Client: My target is a double-stranded DNA-binding protein from Nitrososphaerota, possibly just one domain of it: MTEEDKELEILKAKRLREMQKNINEQQKQEDLKAQKLSSPDVPSPREILIKQLGYRGLEVLQNAETQFSNETQLVVIKLAELIQSGEVTETIDGGKLLTLIN

My starting design is a 92-residue minibinder: SPYIELFLALVRIFRRIKRRFRRERRRRGGFSADQIRNFRIRIASAEDLIERFLRSGSEEEKRKLLIDLFASILVMIAMLTEVRREARRRRQ

Folding the sequences together gives this model.
Amino acid sequence: MTEEDKELEILKAKRLREMQKNINEQQKQEDLKAQKLSSPDVPSPREILIKQLGYRGLEVLQNAETQFSNETQLVVIKLAELIQSGEVTETIDGGKLLTLIN
Amino acid sequence: SPYIELFLALVRIFRRIKRRFRRERRRRGGFSADQIRNFRIRIASAEDLIERFLRSGSEEEKRKLLIDLFASILVMIAMLTEVRREARRRRQ
């Protein structure tokens, strides 16, 4: 790995950390809004995402939930919002790549 | 952008995956040579997806990149899970 590659990685990390700081403040507000808008008679974000996942989708999501619970919870909520709004319509088929690896 | 928070969550998971890969690679009986090679290819692919997301000016391209990044992350988590199962099996 060259010295230029290391400098580029450091700059990317700094940029990502600064973006994260700004988003954490906005995320706190949006999380409160999402909780208020949730209703017991709609499918949960997790149920919405599972329907969109392909082969072995529940299994791989459970692995992520077990190992990276906080981050996965946010991913589930945000991705379900995009599915519900119609912005994500395609099947999320990481399982196809799993069969090619195995 | 509706994708930034999702992207940053995925990047956080990816960084933890990389730390766990480095830790598991140092352990005896962890990864096979083929598993290390395959995992490094996956890491490089995910880093490319992240960089392309940061460079992209198209919301449609960002959406496609996020879907690919999420799928790649799920695959890497499954690979880490399998390495742990194989290591546990060998100790018995």

How does it sit?

Consultant: Every structure and binding effect we discuss is computed rather than measured. The binder's first helix lays Leu6 and Leu10 against target Val75, and Ile13 and Ile17 against target Phe68. Its third helix sets Phe70 among target Leu49, Leu53, Val75, Leu79 and Ile92.

Client: What do P2V, R12T and T81G do?

Consultant: They are predicted to be deleterious, so the start remains the parent. Binder Thr12 gains contact with target Glu71 and Val2 stays peripheral, but Gly81 loses threonine's hydrogen bond to target Gln67. Glycine may also loosen the helix.

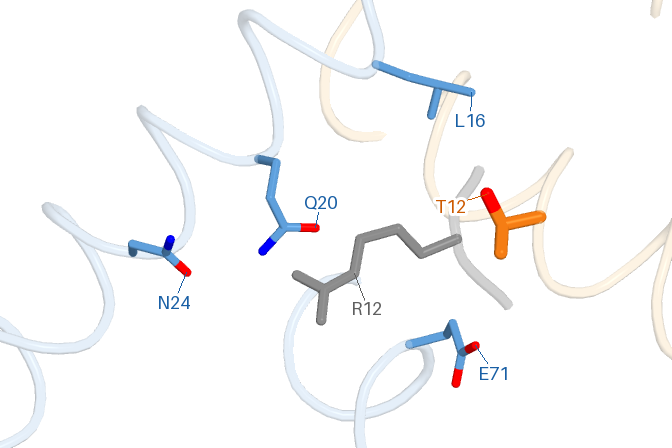
R12T near target Gln20 and Glu71, with the old side chain gray, the new one orange and target residues blue. In every panel, a dashed line is a polar contact in that particular model; the discussion ignores those that don't recur across predictions.

Client: And R16K with E59R?

Consultant: This variant is a better predicted binder and becomes the parent. Binder Lys16 keeps arginine's contacts with target Phe68 and Glu71. Position 59, previously unengaged, now forms a salt bridge with target Glu87, so the charge reversal plausibly helps, though it is not isolated.

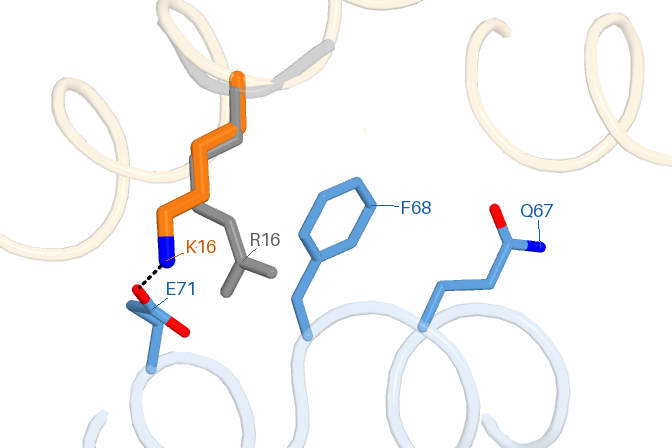
R16K beside target Gln67, Phe68 and Glu71.

Client: What about A9S, R20K and A78R?

Consultant: The variant scores below the parent. Binder Ser9 loosens the contact with target Leu74, while Lys20 keeps the hydrogen bond to target Gln67. Binder Arg78 reaches target Leu98 but also meets Arg56, where like charges may repel.

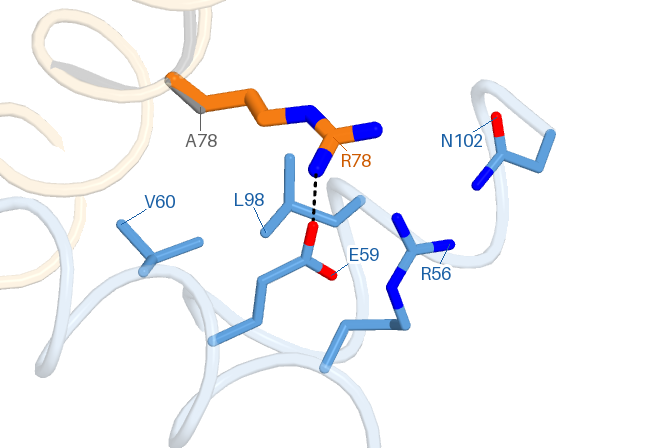
A78R near target Arg56, Val60 and Leu98, with the old binder laid onto the new pose.

Client: L6K, A71S and I77T?

Consultant: They are predicted to be strongly deleterious, and no reliable pose emerges. In the parent, Leu6 lies against target Val75, Lys78 and Leu79, Ile77 against target Asn63, Ala64 and Phe68, and Ala71 is marginal. Adding charge and polarity to these largely nonpolar contacts is a likely cause.

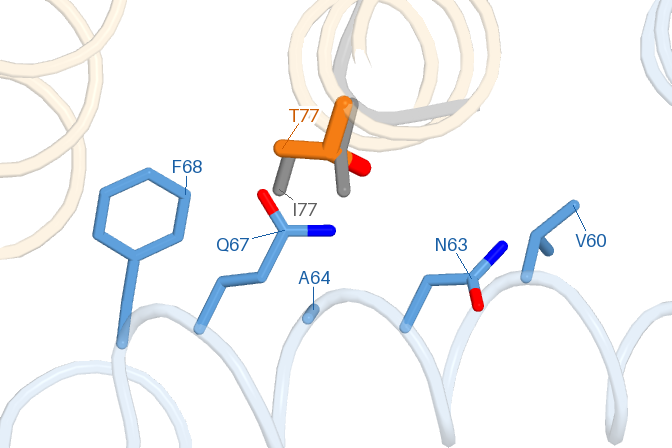
I77T laid onto the earlier pose, near target Asn63, Ala64 and Phe68.

Client: How do R20Q, A78I and T81I fare?

Consultant: They are predicted to be beneficial and are carried forward. Binder Gln20 preserves the hydrogen bond to target Gln67. Binder Ile78 reaches target Val60, which alanine did not, and Ile81 gives up its bond to target Gln67 while resting on Glu59 and Asn63. The larger aliphatic side chains probably cover this target helix better.

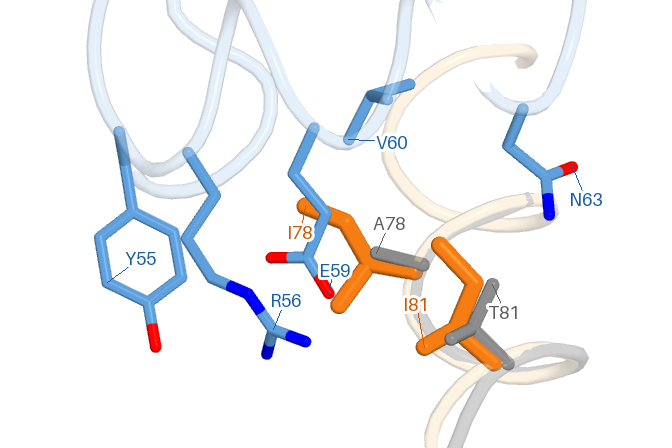
T81I and A78I near target Glu59, Val60 and Asn63, with the old binder laid onto the new pose.

Client: What about P2V, V75A and E82D?

Consultant: This variant scores above the parent and replaces it. Binder Val2 now meets target Lys78 and Leu82, where proline had no lasting contact. Binder Ala75 still faces target Gly94, Leu97 and Leu98, and Asp82 retains the salt bridge to target Arg56. Shorter side chains may let the helix settle, as binder Ile78 gains target Leu98, but no single replacement can take the credit.

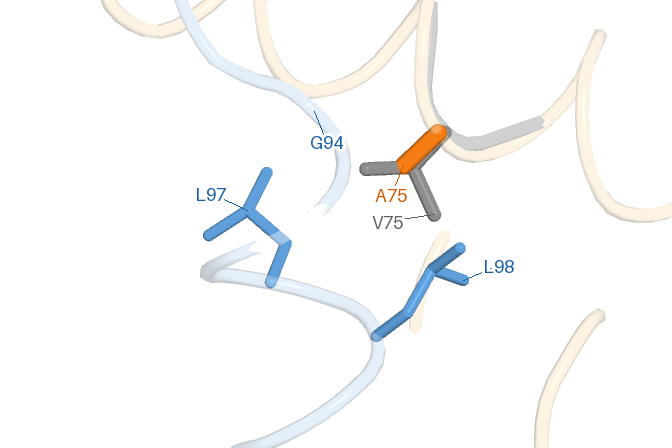
V75A against target Gly94, Leu97 and Leu98.

Client: Y3F, V11A and R88A?

Consultant: They are predicted to be neutral, so the parent stays. Binder Phe3 loses tyrosine's hydrogen bond to target Glu87, but its ring still lies on that residue and target Leu82. Binder positions 11 and 88 are off the interface.

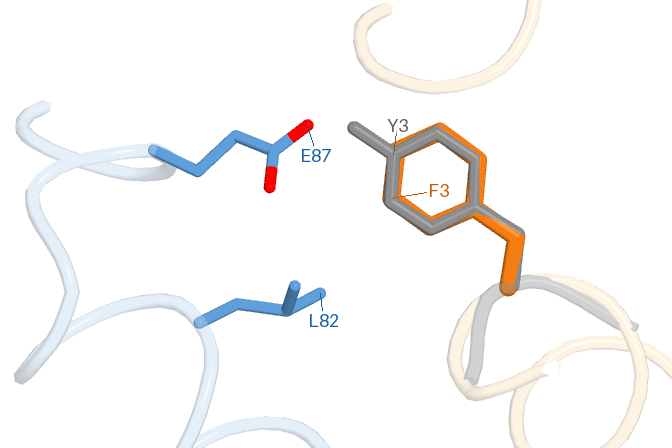
Y3F beside target Leu82 and Glu87, with the old binder laid onto the new pose.

Client: And D34R with M79L?

Consultant: The variant scores level with the parent and is not kept. Binder position 34 stays clear of the target, and Leu79 covers target Leu98 as methionine did, a conservative hydrophobic exchange.

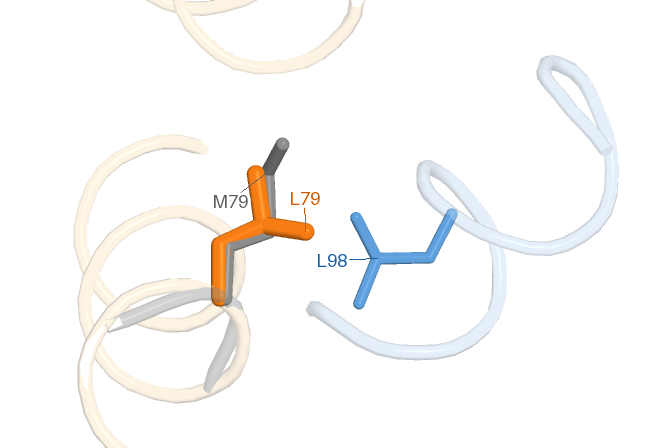
M79L beside target Leu98.

Client: What if A9G joins D34R and M79L?

Consultant: That is also predicted to be neutral. Binder position 9 only grazes target Glu71, Leu74 and Val75, with or without its methyl group. Binder Arg34 brushes target Asn102, and Leu79 again meets target Leu98.

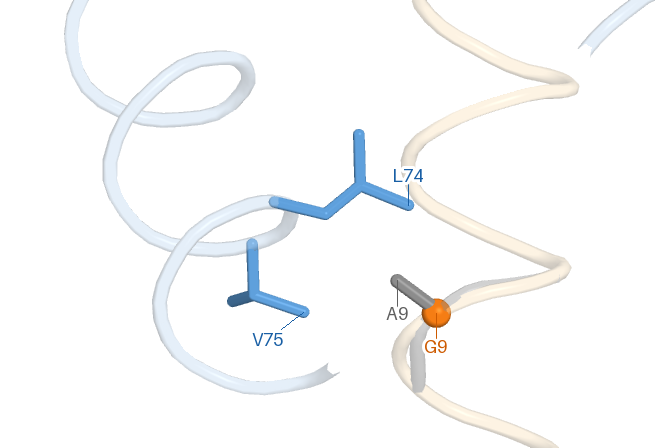
A9G near target Leu74 and Val75, with the old binder laid onto the new pose.

Client: Y3F with E24L?

Consultant: It scores about the same as the parent. Binder position 24 is unengaged either way, and Phe3 again keeps the packing on target Leu82 and Glu87, suggesting the tyrosine hydroxyl is dispensable.

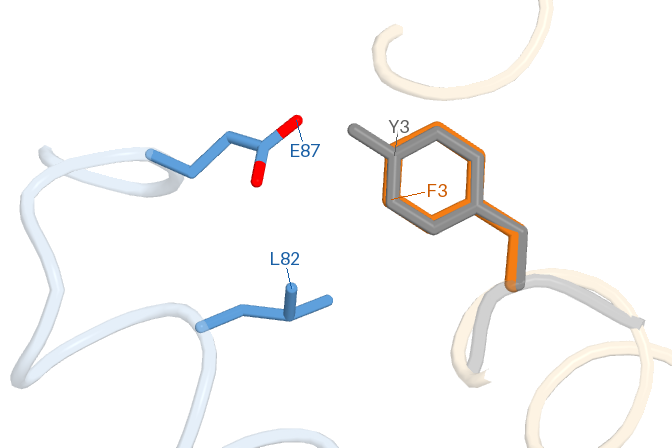
Y3F against target Leu82 and Glu87, with the old binder laid onto the new pose.

Client: How about R19G and S72T?

Consultant: The pair is predicted to be neutral, leaving the parent in place. Binder position 19 has no stable contact to lose, and position 72 merely skims target Leu97 as either serine or threonine.

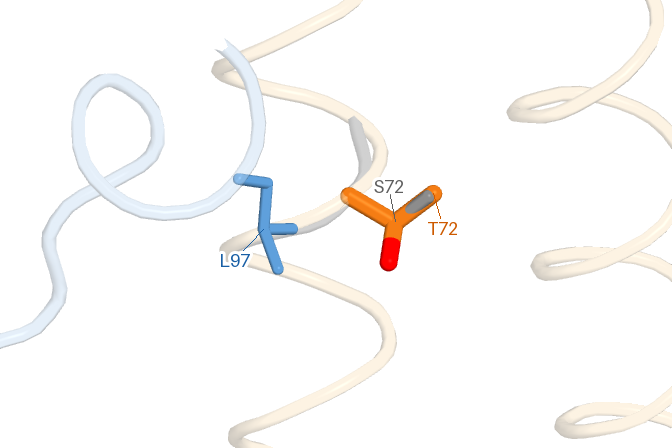
S72T near target Leu97, with the old binder laid onto the new pose.

Client: What do A9G and F70A do?

Consultant: They give a far poorer predicted binder, with no dependable pose. The parent's Phe70 sits among target Leu53, Val75, Leu79 and Ile92, a hydrophobic patch that alanine is too small to cover. Since A9G was tolerated earlier, losing the ring is suspect, at least in this combination.

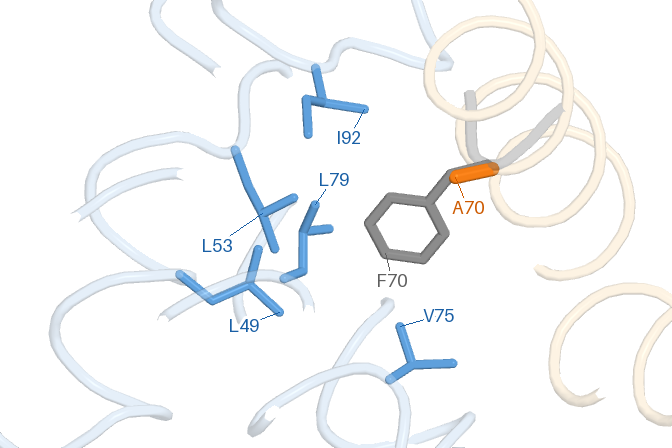
F70A laid onto the earlier pose, among target Leu53, Val75, Leu79 and Ile92.

Client: And V11A, R12S and F70A?

Consultant: This variant scores far below the parent and cannot be placed with confidence. Binder Val11 has no target partner, but the variant removes both the Phe70 ring and the Arg12 side chain that rests on target Glu71. Those losses may compound.

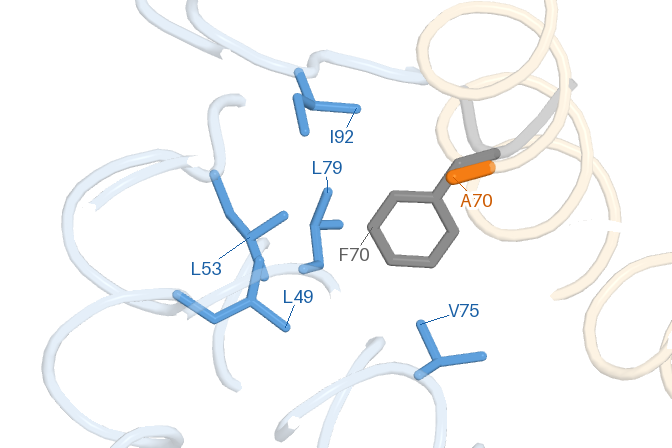
F70A laid onto the earlier pose, near target Leu49, Leu53 and Ile92.

Client: I17M, F70A and S72T?

Consultant: They are predicted to be strongly deleterious, again with an uncertain pose. S72T was tolerated before. Here the binder loses its ring while also altering Ile17, which lies on target Phe68, so two hydrophobic contacts may be disturbed together.

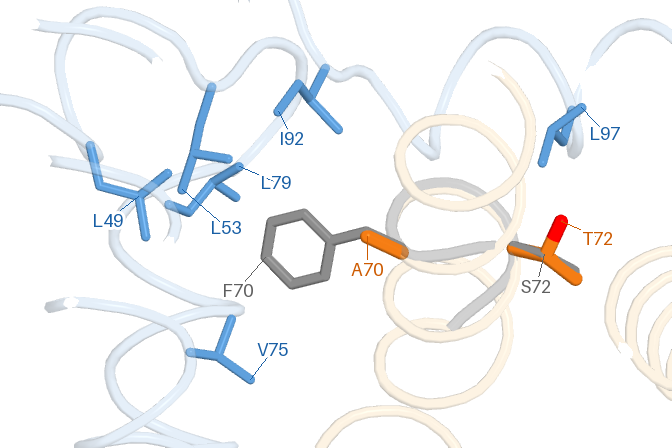
F70A and S72T laid onto the earlier pose, near target Leu79, Ile92 and Leu97.

Client: What about L10W, I13Y and I78H?

Consultant: The variant is a much poorer predicted binder. Binder Trp10 still meets target Val75, and Tyr13 even adds a hydrogen bond to target Thr72. However, binder His78 trades target Tyr55 for Arg56, and binder Gln20 loses its bond to target Gln67. Bulky rings may displace helices that aliphatic residues seat well.

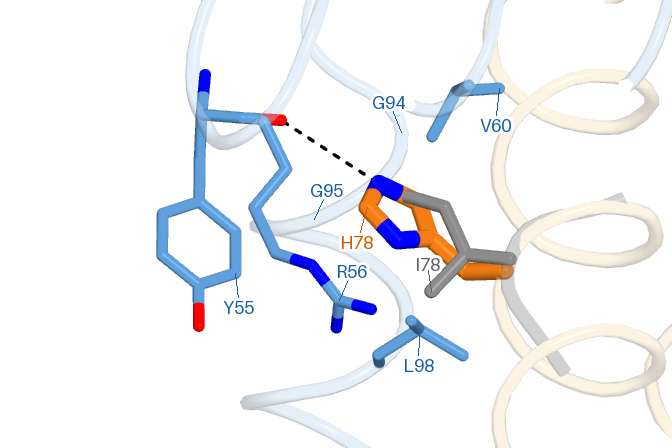
I78H near target Tyr55, Arg56, Val60 and Leu98, with the old binder laid onto the new pose.

Client: Y3R, I81Y and D82W?

Consultant: Together they score far below the parent. Binder Arg3 swaps a hydrogen bond for a salt bridge with target Glu87, but Tyr81 loses target Glu59. Binder Trp82 forfeits the salt bridge to target Arg56 and hardly reaches Ile101. The third helix's losses probably outweigh the new charge pair.

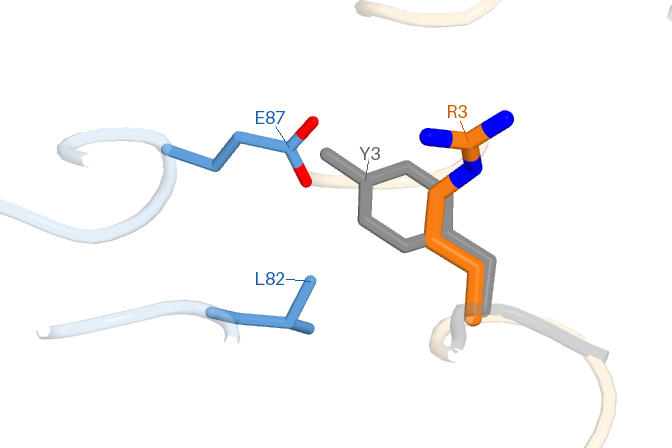
Y3R beside target Leu82 and Glu87, with the old binder laid onto the new pose.

Client: And F70A with M79L?

Consultant: The pair is predicted to be neutral, and the parent stays. Binder Ala70 gives up the ring's contacts, only brushing target Ile92, while Leu79 keeps target Leu98. Binder Leu74 gains target Ile92 and might compensate, but the contacts do not really explain why F70A is tolerated here. Its cost evidently depends on the accompanying replacements.

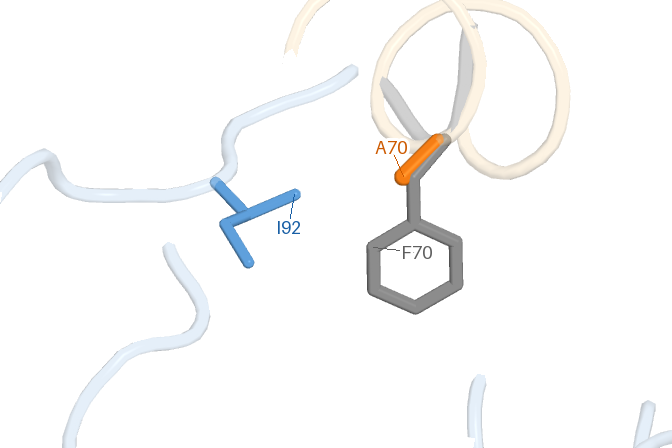
F70A near target Ile92, with the old binder laid onto the new pose.

Client: How do R12K, K16R and I81Y fare?

Consultant: They make a poorer predicted binder. Binder Lys12 still meets target Glu71, but Arg16 exchanges its salt bridge there for a hydrogen bond to the backbone of target Gln67. Binder Tyr81 only skirts target Glu59 and Asn63, where isoleucine packed. Either change could contribute.

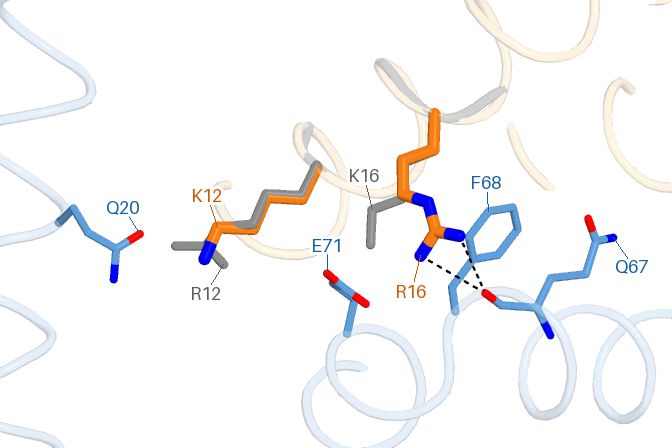
K16R and R12K near target Gln67, Phe68 and Glu71, with the old binder laid onto the new pose.

Client: Which design comes out best?

Consultant: The one carrying P2V, R16K, R20Q, E59R, V75A, A78I, T81I and E82D. It is a far better predicted binder than the start, with a confidently modelled interface. Its sequence is: SVYIELFLALVRIFRKIKRQFRRERRRRGGFSADQIRNFRIRIASAEDLIERFLRSGSREEKRKLLIDLFASILAMIIMLIDVRREARRRRQ

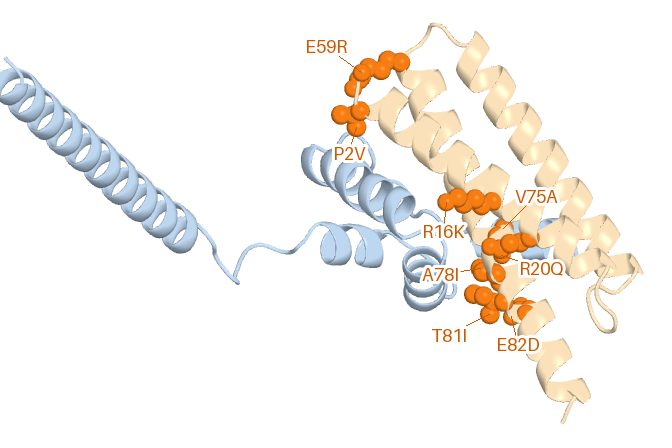
The final complex, with the target pale blue, the binder pale orange and side chains that differ from the start as orange spheres.

Client: So what does this target want from a binder?

Consultant: The predictions favor a hydrophobic core with complementary charges around it. On the binder's first helix, that means Val2 and an aromatic residue at 3 by target Leu82, leucines at 6 and 10 on target Val75, and isoleucines at 13 and 17 on target Phe68. On the third, they favor isoleucines at 77, 78 and 81 around target Val60 and Asn63, with small Ala75 and either methionine or leucine at 79 by target Leu98. Binder Phe70 is worth keeping, since most variants without it score far lower.

Around that core, they favor binder Lys16, Arg59 and Arg63 opposite target Glu71, Glu87 and Glu90, an acid at 82 opposite target Arg56, and a hydrogen-bonding residue at 20 for target Gln67. Judging from combined replacements, they disfavor polar residues at binder positions 6 and 77, arginine or histidine at 78, glycine or tyrosine at 81, and large rings at 10, 13 and 82.